The target was a DUF306 domain-containing protein from Alphaproteobacteria: MKSIFFLLIFFTFSLNAKELTFKSTGKLIRNEVTEFPDGGKFISFKHEGGFETNIGKYGRYQCNGSILYNKQSALENMFFACRNIDQNGDIFISMGKRKKGSDLDRAVGQTNIIDAEGFWKNYIGYKCTYSVVYVEEIVFSPVKCKN

The starting design was a minibinder of 82 residues: MAITKEEHLEIFEALNDEEMDKVNDALDAVEDNPDSLDLFSDGNGDYYFAKIADGLYLKIAADGTSATFVSEEEMEAALAAR

The site lay mostly on the target's strands, where V108, V133 and P142 offered nonpolar surface among basic residues such as R106, K144 and K146. The binder met it mainly with its first two helices, its third strand and nearby loops. Every structure and binding outcome here is a computational prediction, and none comes from an assay. A script chose substitutions in the binder, making each mutant from the best design so far, which we will call the incumbent.

We began with L9V, in the first helix, where leucine rested against target residues S131, V132, V133 and P142. This mutant was expected to be a weaker binder than the starting design. Valine reached the same residues, although the binder's N24 lost a hydrogen bond to the target's Q110. A shorter side chain, less suited to a helix, may have fitted less well in this background.

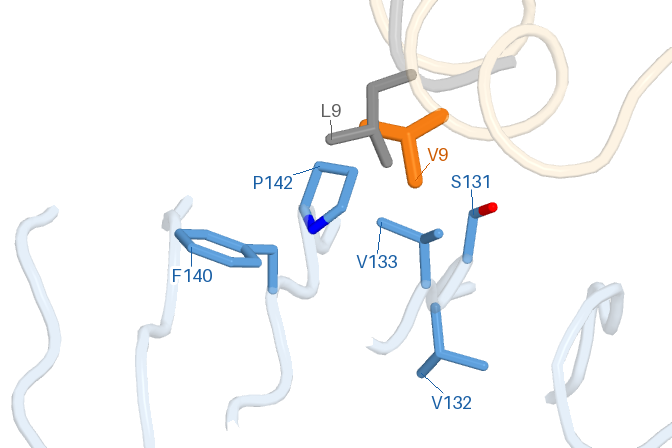
L9V beside target S131, V132, V133 and P142, with the old side chain gray, the new one orange and the target's residues blue. Each close-up shows one of several predicted models, with close polar atoms joined by dashes; the description keeps to bonds found in a majority of the models.

Next came F12Q, M20S and G64A. In the first helix, F12 lay across the target's T129 to S131 and P142 to K144. M20, in the second, touched target T129 and K144, while loop residue G64 had no stable partner. The expected result was a weaker binder. Glutamine hydrogen-bonded to target T129 but gave up V143 and K144, and serine and alanine only grazed the surface. Lost nonpolar packing was a plausible cause, though no single substitution could be blamed.

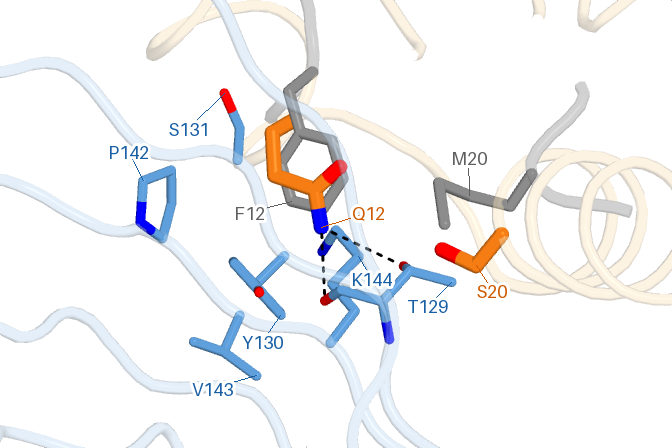
F12Q and M20S with target T129 to S131 and P142 to K144.

T4S changed a loop threonine that only brushed the target's R106. The mutant was expected to bind about as well as the incumbent, which stayed in place. Serine made the same glancing contact, suggesting that threonine's methyl group contributed little.

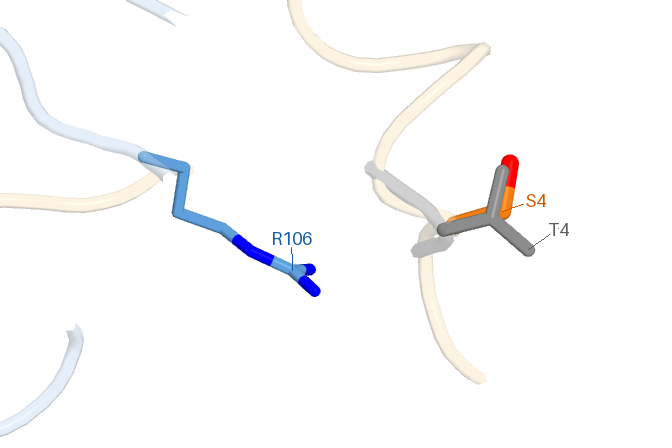
T4S next to target R106.

L15Y, D17H and A67L were then combined. Loop residue L15 and third-strand A67 made backbone hydrogen bonds to target K144 and V108, respectively, and D17, in the second helix, sat near the target's similarly charged E19. This design was expected to be a weaker binder. Both bonds survived, histidine met target K146 and leucine leaned on V108, but the binder shifted, parting its L9 from target S131 and costing its N24 the bond to target Q110. Perhaps the added bulk disturbed the wider fit.

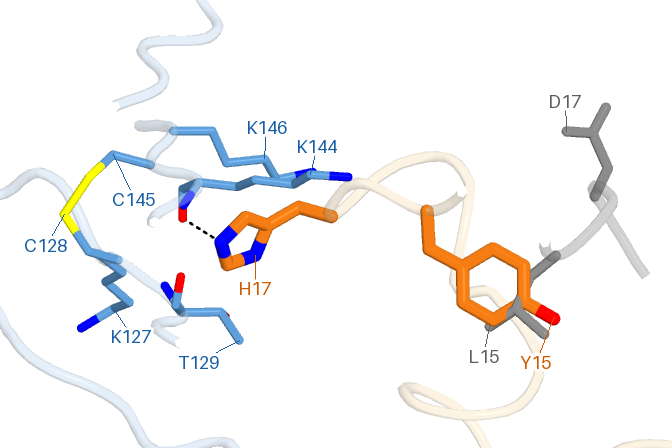
D17H and L15Y near target K127, T129, K144 and K146, with the old binder superimposed on the new pose.

Another mutant joined L9V with L27M and A53R. L9 covered the target patch around V133, L27 in the second helix touched target Q110, and A53 in the first strand had no lasting contact. It was expected to be a stronger binder, and became the incumbent with all three substitutions. Valine kept target V133 and P142, methionine reached V108 as well as Q110, and arginine found no partner. The binder's T65 gained a hydrogen bond to target K99, as did T68 and F69 to target R106. Since L9V alone had been unfavorable, the benefit probably came from one of the other substitutions or from the combination.

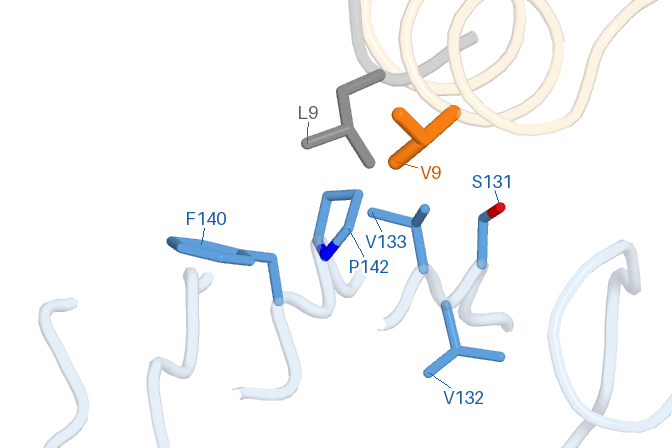
L9V among target S131, V132, V133, F140 and P142.

From there we saw L15W with F69Y. The backbone of L15 bonded to target K144, while F69, in the third strand, bonded to target R106 and rested on V108. A much weaker binder was expected. Tyrosine kept similar contacts, but tryptophan abandoned K144 for target T129 to S131 and P142. That was the surface used by the binder's F12, so the two rings may have competed.

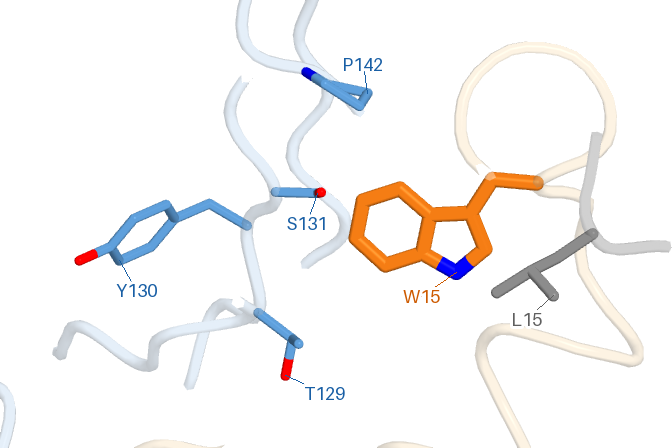
L15W with target T129, Y130, S131 and P142, the old binder overlaid on the new pose.

L15H and F69K altered the same positions, with their bonds to target K144 and R106 and the ring against V108. This mutant was expected to be a far weaker binder. It could not be placed reliably on the target, leaving no new contacts to read. Burying a lysine's charge beside the target's valine might have been costly, but that was conjecture.

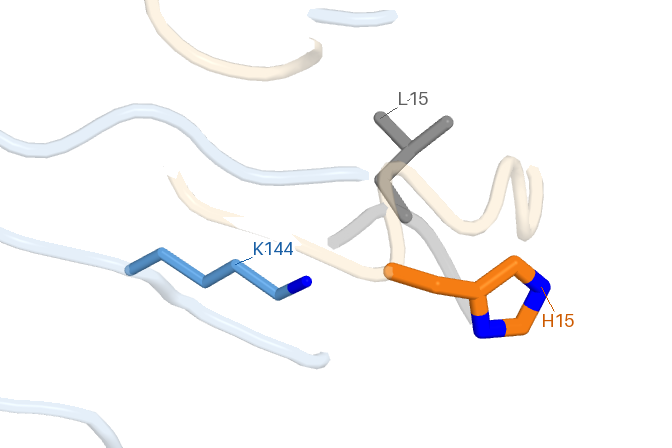
L15H beside target K144, with the mutant superimposed on the earlier design's pose.

Then came H8D, A67I and E74S. H8, in the first helix, touched target R106 and A107 and hydrogen-bonded to S131. A67 paired with the backbone of target V108, and E74, in the third helix, formed a salt bridge with target R106. The expectation was a weaker binder. Aspartate retained only A107, serine lost the bridge, and isoleucine paired with target D105 and A107 in a shifted pose. The altered strand pairing and lost polar contacts could each have contributed.

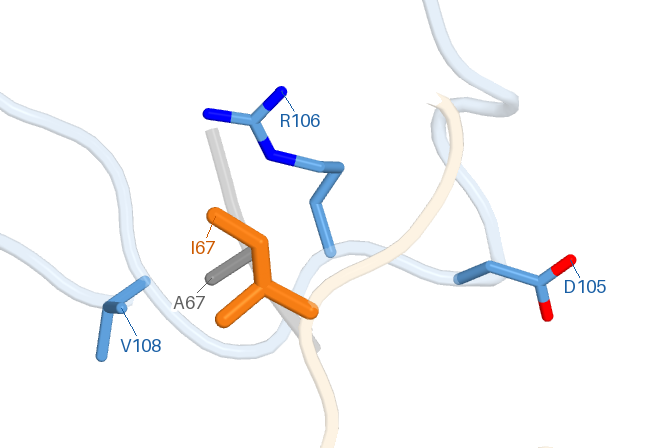
A67I alongside target D105, R106 and V108.

D17H, M20K and D21V all fell in the second helix. D17 lay near the target's E19, M20 against its T129 and K144, and D21 in a salt bridge with its K146. Together they were expected to make a much weaker binder. No trustworthy arrangement of the complex emerged. Removing two acids and adding a lysine opposite the target's lysines plausibly spoiled the charge match.

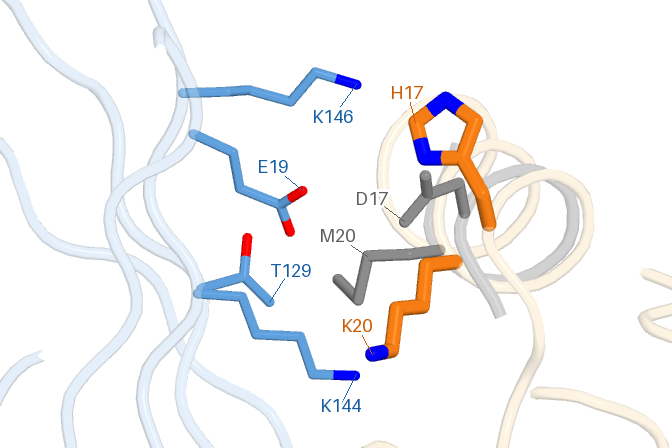
D17H and M20K near target E19, T129, K144 and K146, with the mutant placed in the earlier design's pose.

F12Y added a hydroxyl to the ring lying among target T129, Y130, S131, P142 and K144. The mutant was expected to be a weaker binder. Tyrosine kept those neighbors, reached target V108 and hydrogen-bonded to T129, but its backbone bond to K144 disappeared, as did the contact between binder M27 and target V108. The new bonds may not have repaid the cost of accommodating a polar group.

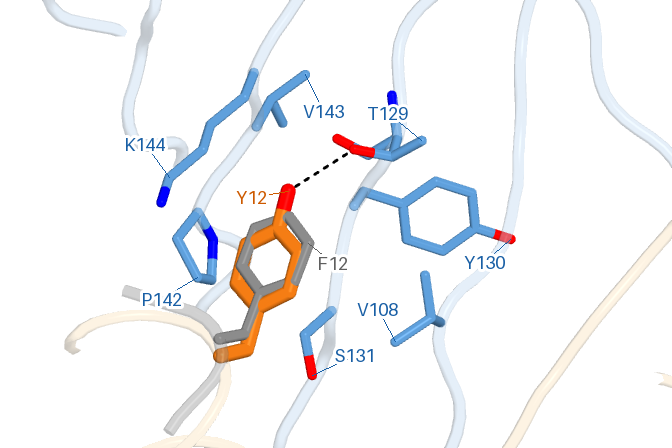
F12Y amid target V108, T129 to S131 and P142 to K144.

D17S, D63Q and A67H replaced the acid near target E19, a loop acid touching target K99, and the alanine paired with target V108. Here the design was expected to be a far weaker binder. Its position on the target was too uncertain for contacts to explain why. Histidine may have crowded the paired strands, which would fit the other mutants with larger residues at 67, though none changed that position alone.

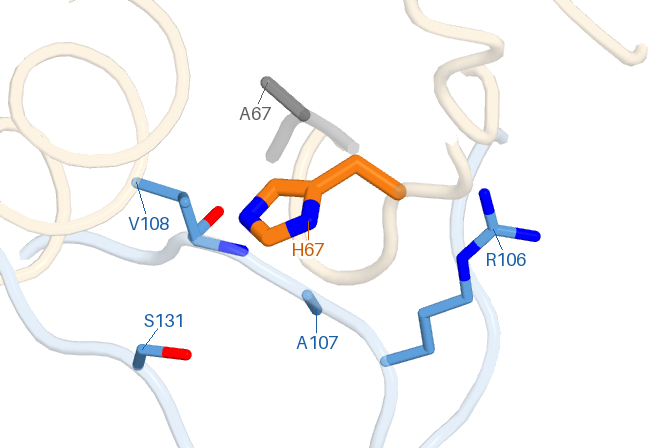
A67H with target R106, A107, V108 and S131, the mutant overlaid on the earlier design's pose.

I60V in the second strand and M75K in the third helix changed residues with no persistent target contact. Expected binding was essentially unchanged, and neither was kept. The replacements also stayed clear of the target, which probably explained the tolerance.

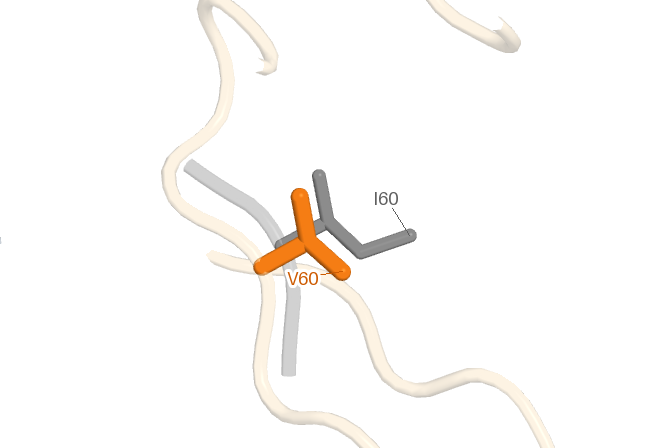
I60V, with no target residue near enough to be drawn.

A61F enlarged a loop residue that skimmed target K100 and G101. The mutant was expected to be neither a stronger nor a weaker binder, so the incumbent stood. The ring settled against target G101 and S102, while binder T68 lost its packing against target R106, possibly an even trade.

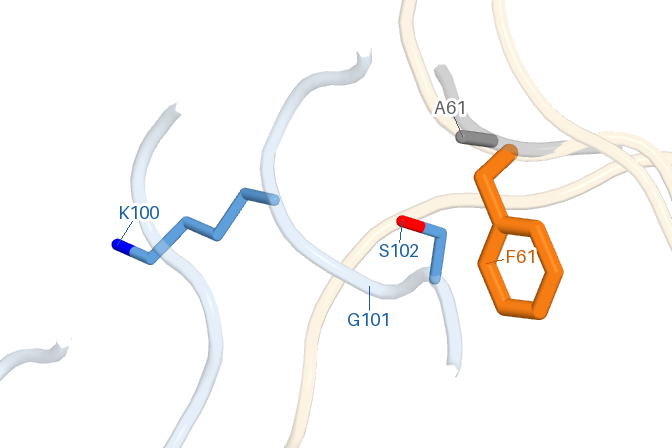
A61F by target K100, G101 and S102.

F69L replaced the third-strand ring that rested on target V108, at a position whose backbone bonded to target R106. This was expected to be a stronger binder, and it became the incumbent. Leucine preserved both interactions, while binder M27 slipped off V108. The contacts did not explain the gain, though a smaller nonpolar side chain may have fitted the valine more comfortably.

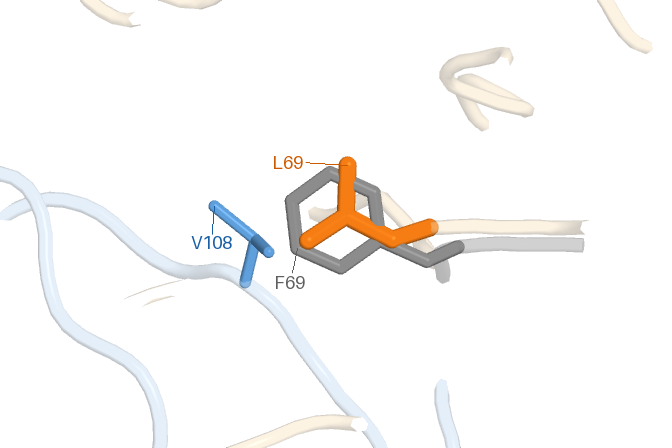
F69L against target V108.

A2K changed a residue near the binder's amino terminus that had no regular partner. An equally strong binder, or nearly so, was expected, and the substitution was left behind. Lysine lay against the target's R106, where repulsion between positive charges may have offset the added contact.

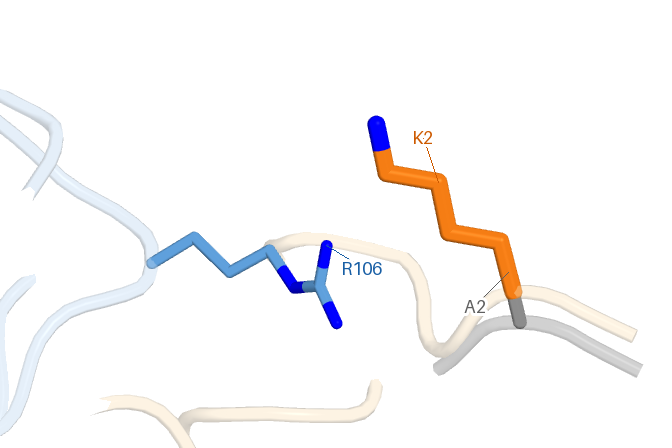
A2K near target R106.

D28T and A61G came as a pair. D28, in the second helix, made a salt bridge with target K127, and A61 lightly touched target K100 and G101. The mutant was expected to be a stronger binder, so both passed into the new incumbent. Neither replacement did more than graze the target, but binder S66 gained a hydrogen bond to the backbone of target K99 and contact with G101, and binder K5 reached target R106. Glycine may have let the loop settle closer, although its effect was not separated from threonine's.

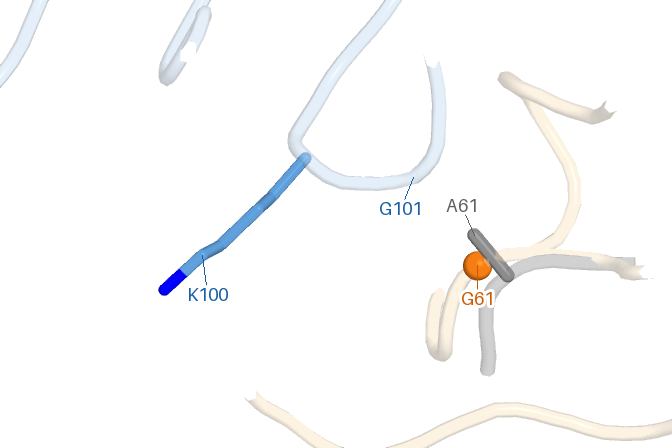
A61G beside target K100 and G101.

We then met I3G, K5D and E31K. Loop residue I3 made a backbone bond to target R106. K5, in the first helix, formed a salt bridge with target D105, bonded to the backbone of Y134 and touched R106 and V133. E31, in the second helix, hardly reached target K127. The combination was expected to be a much weaker binder. The new lysine bonded to target Q110, but glycine lost contact, aspartate kept only V133, and binder S66 let go of target G101 and S102. An acid facing the target's D105 was a likely contributor.

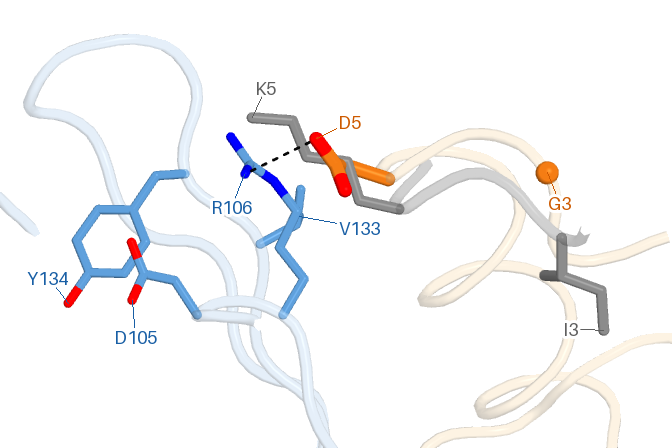
K5D and I3G with target D105, R106, V133 and Y134.

I3V and F12M changed the residue bonded to target R106 and the ring that now spanned target V108, T129 to S131, P142 and K144. The expected outcome was a far weaker binder. Valine held the backbone bond, whereas methionine touched only V108 and S131. That pointed to the loss of the ring's broad face, without proving it.

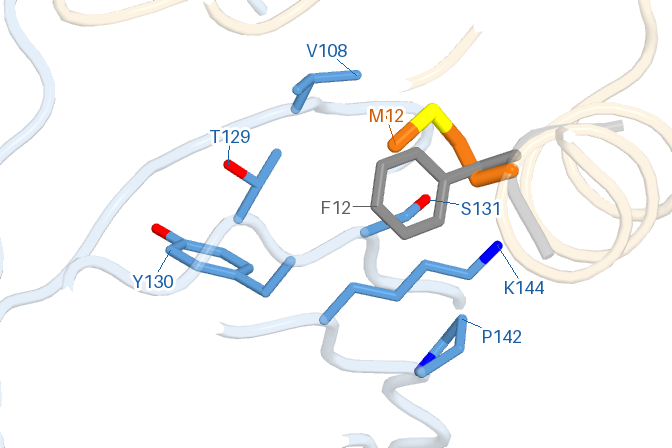
F12M among target V108, T129 to S131, P142 and K144.

F12W put a larger ring in place of the phenylalanine covering that same patch, from target V108 across to K144. This mutant was expected to be a much weaker binder. Tryptophan kept the old contacts and added target V143, but binder L69 lost its hold on target R106 and V108, and binder K5 left R106. Despite some new contacts elsewhere, the extra bulk may have unsettled the third strand.

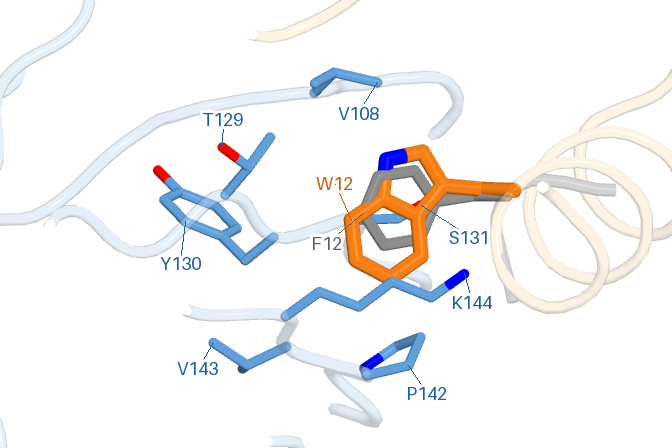
F12W with target V108, T129 to S131 and P142 to K144.

The best design overall carried L9V, L27M, D28T, A53R, A61G and F69L. It was expected to be a far stronger binder than the start, and its interface was predicted with confidence. Its sequence was: MAITKEEHVEIFEALNDEEMDKVNDAMTAVEDNPDSLDLFSDGNGDYYFAKIRDGLYLKIGADGTSATLVSEEEMEAALAAR

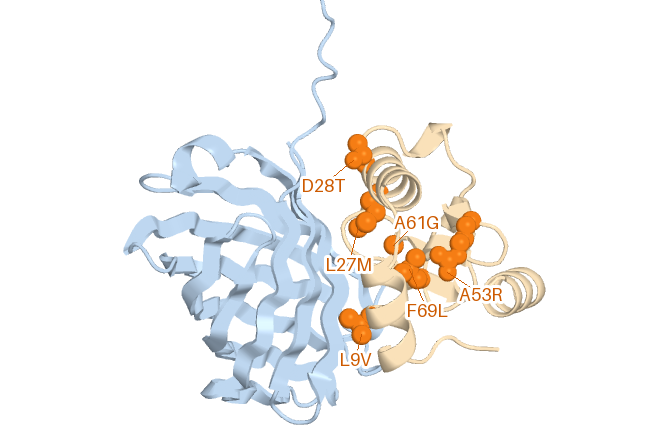
The whole final complex, with the target pale blue, the binder pale orange and side chains that differ from the start as orange spheres.

So what did this target want? The predictions favored phenylalanine at binder position 12, spread over the target's T129 to S131, P142 and K144. Tyrosine and tryptophan each fared worse alone, as did glutamine and methionine in combinations. They also favored a third strand bonded through its backbone to target R106 and V108, with leucine over phenylalanine at 69 and, less certainly, a small alanine at 67. Nonpolar V9 and M27 completed the binder's packing, and its loop following G61 met target K99 to S102.

Around that center, the favored designs matched polar partners: binder K5 with target D105, binder H8 with target S131, and binder E13, D21 and E74 with target K23, K146 and R106, respectively. They also kept the backbone bonds from binder I3 and L15. These preferences rested on modelled contacts and combined substitutions, so they were more tentative. Within that limit, the predictions argued against an acid at 5, a ring at 15, added bulk at 67, and a more positive second helix facing the target's K144 and K146.